# Tuning a minibinder against the toxin VapC

The target is the toxin VapC from the TACK group.

Target sequence: MDKGSKKREVEVLDASSIGILLGKMREKAVELLEGMITLDLAVYELGNLIWKEFFLKEKISRSEALDRAGDLAKVLGLMNLEKLRKEEDVKGAMMLAADLGLTFYDASYLYIAKSRNAILITEDGELLEKAKEAGVRAISAEEYLRARKLPS

Starting minibinder sequence: NRFARMLQTMIDMFGGNDPGFKPRLRVFARSLLARAEAEGSPDNEPVIAAMRRFLATDDLEEFKRSIAALN

This is the structural model for those sequences.
């Protein structure tokens, strides 16, 4: 009889991992991403990637870019978006950036993962390595899907 | 309600004029129904009823209306 135990893993995703999961899982991403943590920063990072696909790389049309931006907003609306606003949080992220040689953007994701005792999901190889130095478990999106035994 | 929001998001993102959408939505709804029933929360009863009705009747347009009303 399971009686009120509450051991569940908490996940923090950076923009790169959200992008990968959306691309690979499509419809299944809706259920997968619901309730997971990211930063509101991910809105701008993913929005800028869509803009680059449209404007710089010319791989998608204006109409496709708008559709993807709308879909991005819908998916992020299912997630728990965190903001770094408190002095202690901004300083904490800056300390990680300085100590580990990370961009402030990457350090912000790492900081939230550390503060929440969460696993960090990222495609960035440097962030994967540096997370270990900070005592944070980190894996790629593909490794996460494999550990969950989700169909492909 | 989180299940109603997930269903609305699925409908909004993938529910165009694709004839394959309804079978895929049925699979998605079966998964969410199982999770919603396992939670046992009274807050899930309206969305559970909507999902059960959809799975029984296969009436996609009625389901869309029901989910919209729950959001």
């Amino acid at each position: 009889m399971d009686k009120g135990s509450k051991k569940r893993e908490v996940e923090v995703l950076d923009a790169s991992s959200i992008g990968i999961l959306l691309g690979k899982m499509r419809e299944k991403a809706v259920e997968l991403l619901e309730g997971m943590i990211t930063l509101d920063l991910a809105v701008y990072e993913l929005g800028n990637l869509i803009w680059k696909e449209f404007f710089l790389k010319e791989k998608i049309s204006r109409s496709e870019a708008l559709d993807r931006a709308g879909d991005l907003a819908k998916v992020l609306g299912l997630m728990n978006l965190e903001k770094l606003r408190k002095e202690e949080d901004v300083k904490g992220a800056m300390m990680l950036a300085a100590d580990l040689g990370l961009t402030f953007y990457d350090a912000s994701y790492l900081y939230i993962a550390k503060s929440r005792n969460a696993i960090l999901i990222t495609e960035d190889g440097e962030l994967l390595e540096k997370a270990k130095e900070a005592g944070v478990r980190a894996i790629s999106a593909e490794e996460y899907l494999r550990a969950r035994k989700l169909p492909s | 309600n989180r299940f109603a929001r997930m269903l609305q998001t699925m409908i909004d993102m993938f529910g165009g004029n694709d004839p394959g959408f309804k079978p895929r939505l049925r699979v998605f709804a079966r998964s969410l129904l199982a999770r919603a029933e396992a939670e046992g929360s009274p807050d899930n009863e309206p969305v559970i009823a909507a999902m059960r009705r959809f799975l029984a009747t296969d009436d996609l347009e009625e389901f869309k209306r029901s989910i919209a009303a729950l959001n």

All structures and binding changes described here are a computer model's predictions, not experimental observations.

## The arginines and aromatic ring facing target R26 to E34

The first variant pairs R2Q in binder helix 1 with R35Q in helix 2. These arginines form salt bridges with target E34 and E31, respectively. The prediction is a large regression from the starting design, with no reliable bound structure. Glutamine can form hydrogen bonds but has no charge, so lost attraction to the glutamates is the likely cause, though neither mutation is tested alone.

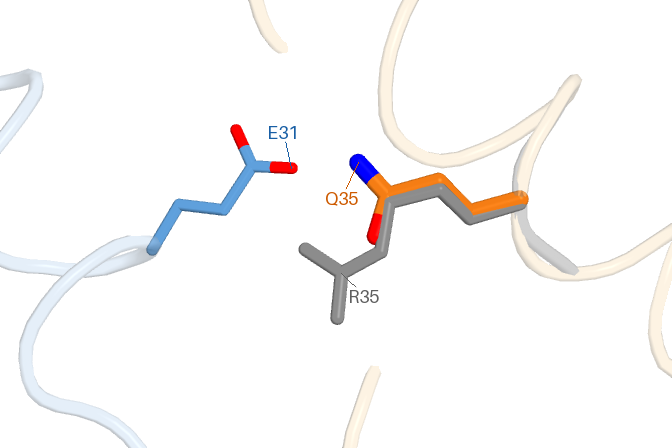
R35Q near target E31, overlaid on the earlier design's pose, with the old side chain gray, the new one orange and target residues blue. Only one of the repeated predictions is pictured each time, with dashes for its possible hydrogen bonds; only those that persist from model to model count as bonds in the text.

Next come R5Q and F14W, both in helix 1. Binder R5 only grazes target L78, while F14 rests against target R26 and E27. The model reports impaired binding and cannot place the binder with confidence. Tryptophan may be too bulky for this spot, but R5Q could also contribute.

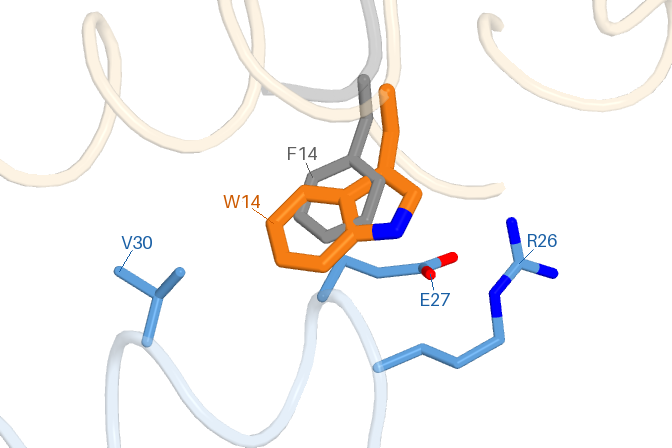
F14W with target R26, E27 and V30.

R35E reverses the charge of the binder residue that pairs with target E31. The predicted consequence is greatly weakened binding. No dependable pose emerges, but a glutamate facing another glutamate would probably turn attraction into repulsion.

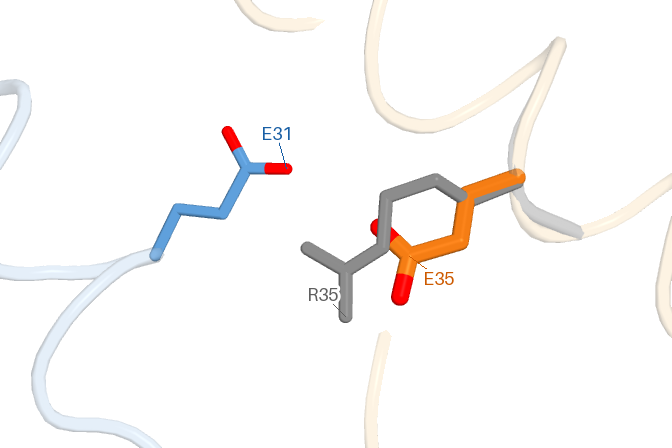
R35E near target E31, superimposed on the earlier design's pose.

## The contact face of helix 1 and nearby positions

M6K replaces a methionine that lies against target V30, E34 and L78. The variant is predicted to fall far behind the best design so far, still the starting sequence, and its placement is uncertain. Although lysine might pair with E34, putting a charge beside valine and leucine probably costs more than such a pairing returns.

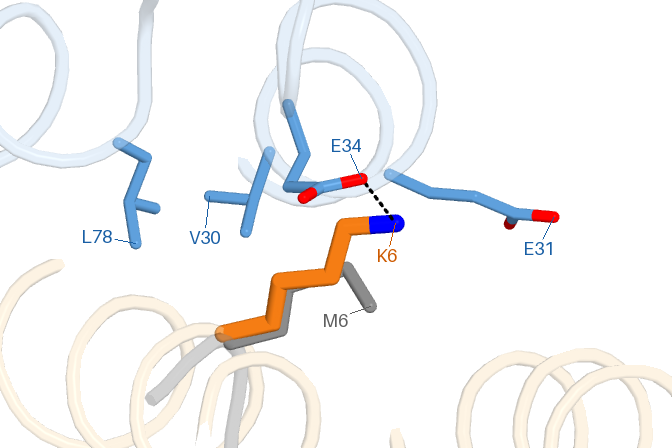
M6K among target V30, E31, E34 and L78.

F14E and S31A change the ring beside target R26 and E27 and the helix 2 serine that hydrogen-bonds to target E31. The model returns severely impaired binding, without a trustworthy complex. Alanine cannot make that hydrogen bond, and glutamate brings negative charge near E27. Either could be responsible.

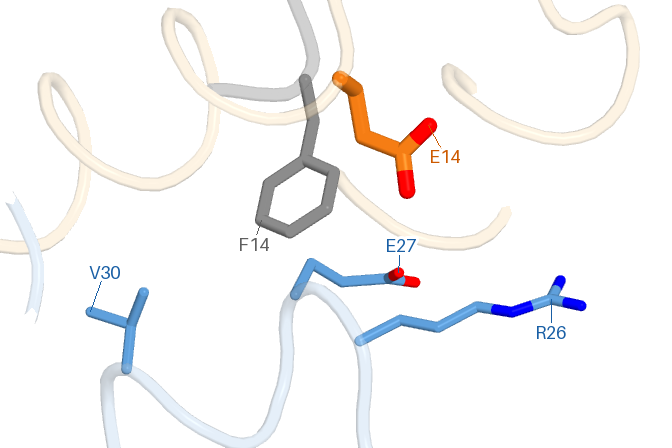
F14E beside target R26, E27 and V30.

Another variant combines F14R with R24N. Binder F14 contacts target R26 and E27, and R24, in helix 2, forms a salt bridge with that same E27. Binding is predicted to weaken, and the pose is unresolved. An arginine at 14 apparently cannot make up for losing both the ring and the original salt bridge.

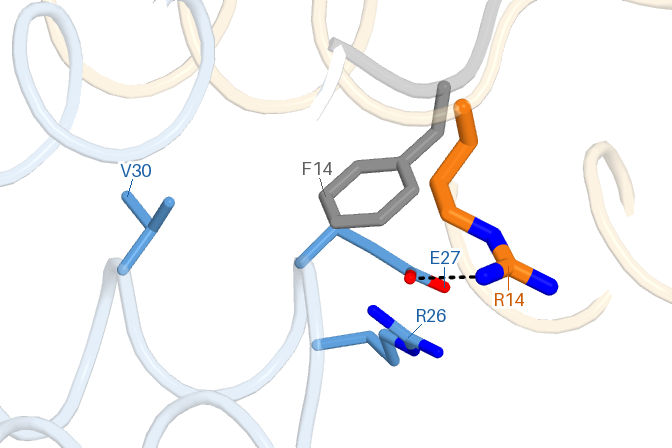
F14R beside target R26, E27 and V30.

M13N alters a helix 1 methionine that nestles against target D71, K74 and V75. The computed result is a steep regression from the best design so far, with no well-defined binding mode. Asparagine is shorter, more polar and less suited to a helix, so it probably cannot cover V75 and the carbon chain of K74 as methionine does.

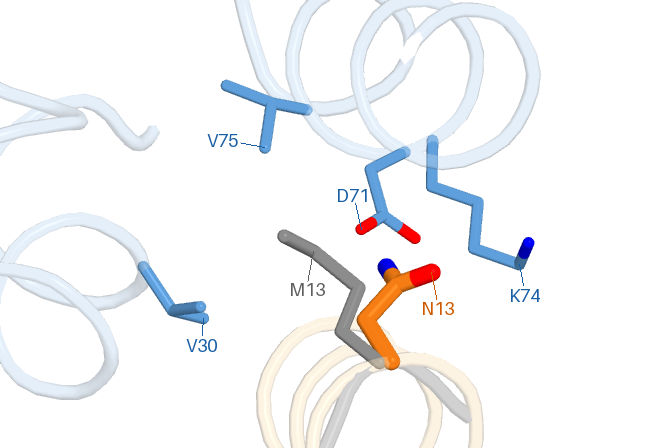
M13N near target V30, D71, K74 and V75, overlaid on the earlier design's pose.

M6K now appears with F14I, changing both the contact with target V30, E34 and L78 and the one with R26 and E27. The model finds binding heavily impaired and settles on no firm pose. M6K alone already has a large effect, so this variant says little about isoleucine at 14.

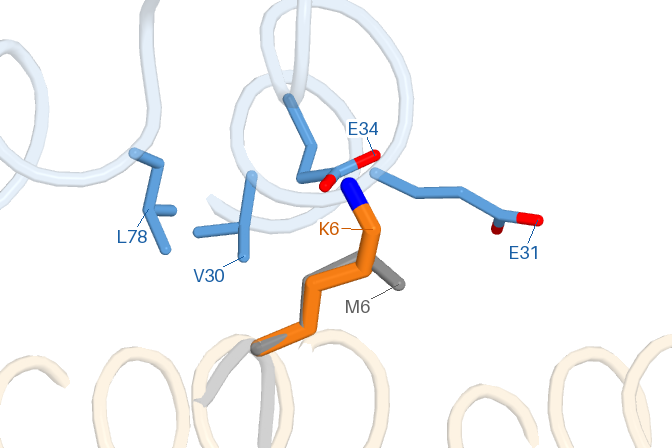
M6K near target V30, E31, E34 and L78, placed on the earlier design's pose.

F14E by itself swaps the ring against target R26 and E27 for a carboxylate. The expected consequence is much weaker binding, again without a reliable structure. This mutation is therefore enough for a large loss even with binder S31 intact. Any attraction to R26 seems outweighed by lost packing and possible repulsion from E27.

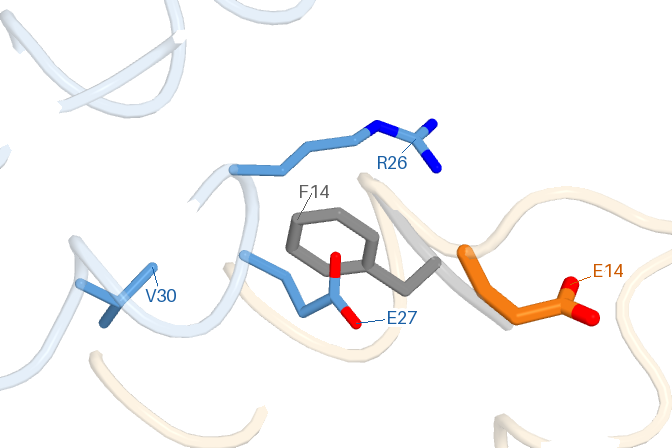
The single mutation F14E with target R26, E27 and V30.

D12Y and R24M replace an aspartate lying against target K74 and the arginine paired with target E27. The pair is modelled as a major step back from the best design so far, and its position on the target is unclear. Both mutations remove a charge that complements a target neighbour, a plausible explanation that cannot be assigned to either alone.

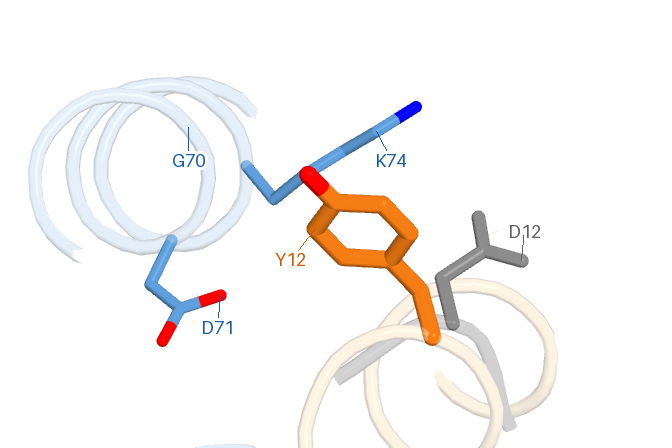
D12Y near target G70, D71 and K74.

## Around target V30, L78 and E31

T9V and M10I change adjacent residues in helix 1. Binder T9 sits against target V30, K74 and L78, and M10 touches target E27. The model predicts improved binding, and both mutations are carried forward.

V9 keeps the threonine's partners, while I10 touches V30 as well as E27. Valine resembles threonine with a methyl in place of the hydroxyl, so the pair probably covers this nonpolar patch better, although their shares are unknown. Elsewhere, binder F28 leaves target V30, binder S31 loses its hydrogen bond, and binder R24 moves close to the similarly charged target R26.

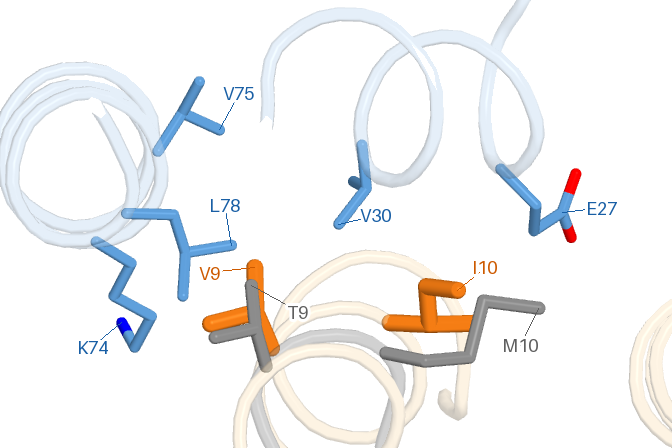
T9V and M10I with target E27, V30, K74, V75 and L78.

On this new background, R35K changes the arginine that lies along target E31 and pairs with its charge, while S66E changes a helix 4 serine with no lasting target contact. Predicted binding is roughly preserved, and neither mutation is kept.

K35 retains the salt bridge without the packing, and E66 makes no lasting contact either. Binder R5 also settles against target L78 and hydrogen-bonds to the backbone of target G77. Together with R35E, this suggests that positive charge matters more at 35 than arginine's particular shape.

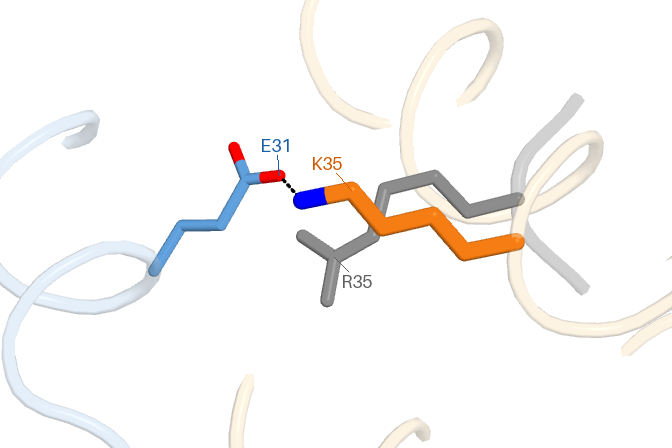
R35K facing target E31.

M13A and R35M follow. Binder M13 now rests on target D71 and V75, and R35 still pairs with target E31. The prediction is a sharp drop from the best design so far, with no convincing pose. Alanine probably leaves a gap over V75, and methionine cannot form a salt bridge. Both ideas fit the earlier variants, but the effects cannot be separated here.

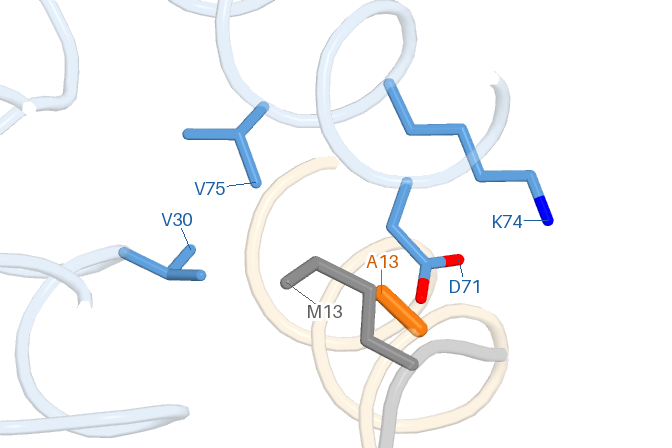
M13A near target V30, D71, K74 and V75.

R5W puts a large ring where the binder's arginine only brushes target L78. The model's output is impaired binding. W5 does lie against target K74 and L78, so the contacts do not explain the loss. Touching more of the target does not guarantee a better prediction.

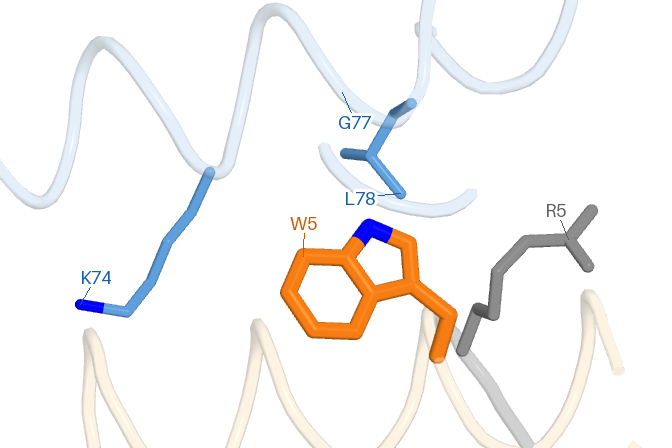
R5W with target K74, G77 and L78.

## The side chains around target E27 and E31

F28V shrinks a helix 2 residue that now leans on target E31. The predicted consequence is greatly strengthened binding, and V28 joins the best design so far.

The valine contacts target E27 instead. Binder F21 also comes to rest on E27, and binder S31 regains its hydrogen bond to target E31, while binder M6 loses touch with target V30. The phenylalanine may have been too large to let helix 2 sit comfortably against the target.

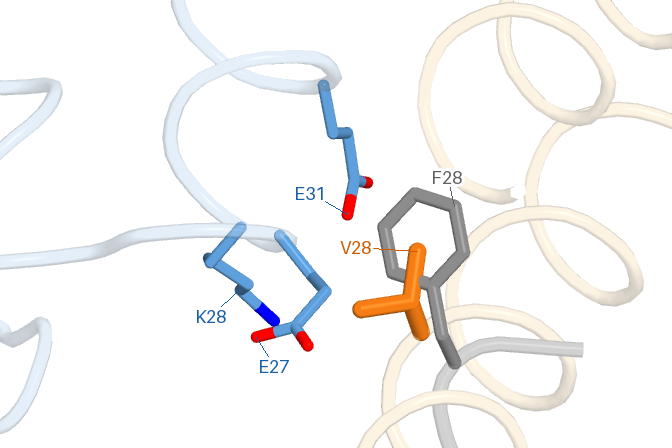
Binder F28V with target E27, K28 and E31.

R24L replaces the arginine that lies against target E27 and forms a salt bridge with it, close to the positive target R26. The computed outcome is a large regression from the best design so far, leaving no credible pose. Leucine removes any repulsion from R26, but the salt bridge is apparently worth much more. This fits the earlier losses with R24N and R24M, each of which had a companion mutation.

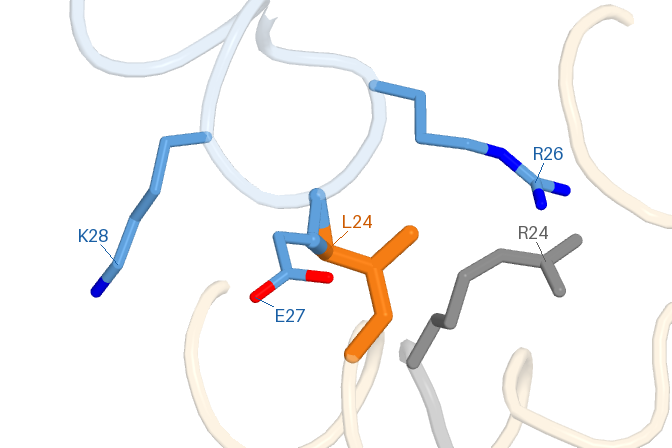
R24L near target R26, E27 and K28.

M6I and L32I place an isoleucine in each contacting helix. At this stage binder M6 touches target E34, and L32 touches target E31. The model indicates improved binding, and both are kept.

I6 contacts E31 as well as E34, I32 stays on E31, and binder M13 gains contact with target V30. Unlike lysine, isoleucine keeps position 6 nonpolar. The branched side chains may fit more snugly against the glutamates' carbon chains, though the gain belongs to the pair.

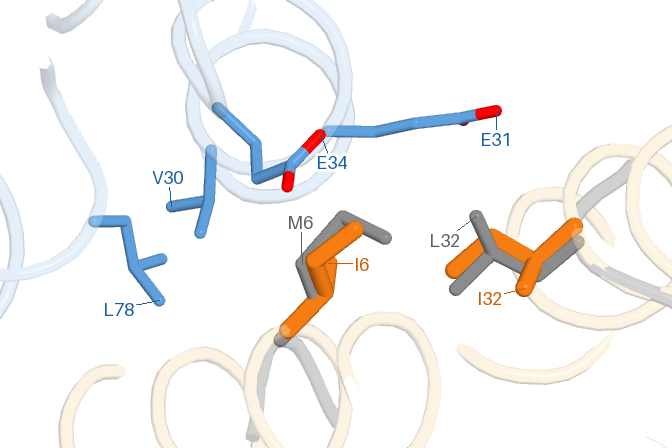
M6I and L32I with target V30, E31, E34 and L78.

F14M exchanges the ring on target R26 and E27 for a flexible nonpolar chain. Binding is predicted to weaken drastically. M14 keeps contact with E27 but not R26. Binder I6 also loses its contact with target E31, and binder R24 and V28 no longer pack against E27. Being hydrophobic is apparently not enough here, and phenylalanine's size and flat shape may help seat the whole interface.

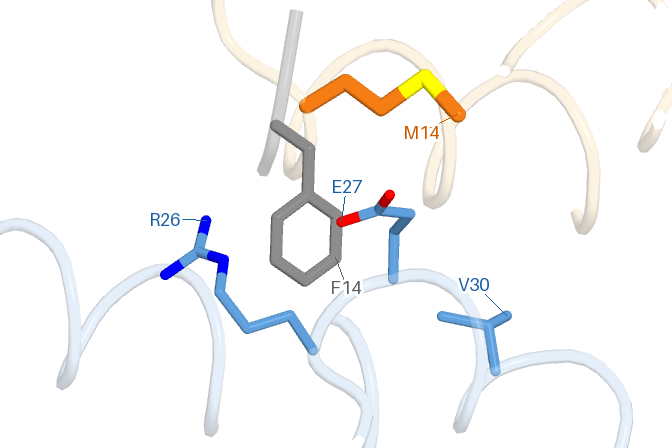
F14M beside target R26, E27 and V30.

F21N changes the helix 2 ring that has rested on target E27 since F28V. The modelled result is a severe regression from the best design so far. N21 makes no persistent target contact, and binder R35 loses a salt bridge it has acquired with target E34. The small polar side chain probably cannot replace the ring's packing, and the distant change suggests that the binder shifts.

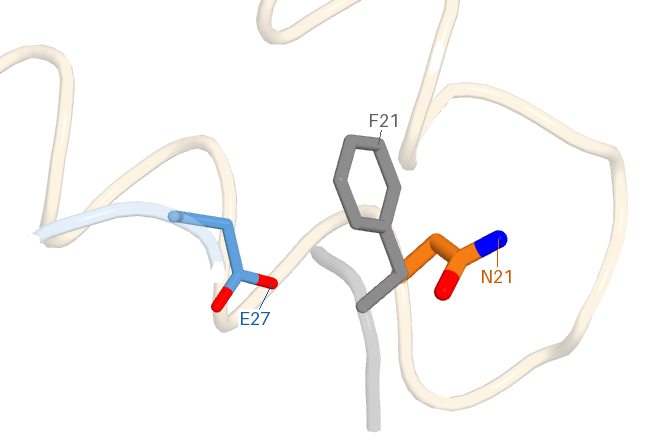
F21N near target E27.

## The whole interface

The best design overall carries M6I, T9V, M10I, F28V and L32I. It is predicted to bind far better than the starting design, and its interface is modelled with confidence.

Final sequence: NRFARILQVIIDMFGGNDPGFKPRLRVVARSILARAEAEGSPDNEPVIAAMRRFLATDDLEEFKRSIAALN

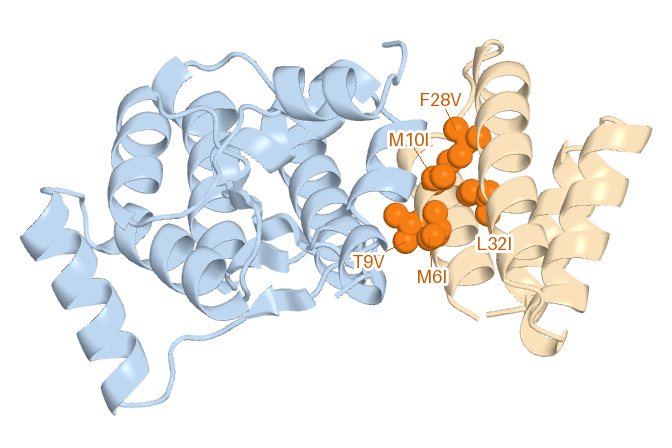
The final complex, with the target pale blue, the binder pale orange and side chains that differ from the start as orange spheres.

The predictions favor a nonpolar face on helix 1. Binder V9, I10 and M13 gather around target V30, with V9 extending to target K74 and L78, I10 to E27, and M13 to D71 and V75. Compact, branched side chains suit positions 6, 9, 10 and 32, judging from mutations made in pairs, while position 13 seems to need a long nonpolar one. Around target E27, the model prefers phenylalanine at 14 and 21 but the smaller valine at 28, the clearest gain from a single mutation.

The predictions also favor positive charges facing the target's glutamates: binder R24 with E27, arginine or lysine at 35 with E31, and R2 with E34. Binder S31 adds a hydrogen bond to target E31 and D12 lies against target K74, though R2, D12 and S31 are never changed alone. The changes to avoid, according to the model, are removing the positive charge at 24 or 35, putting lysine at 6 or asparagine at 13 or 21, replacing F14, and using tryptophan at 5 or phenylalanine at 28.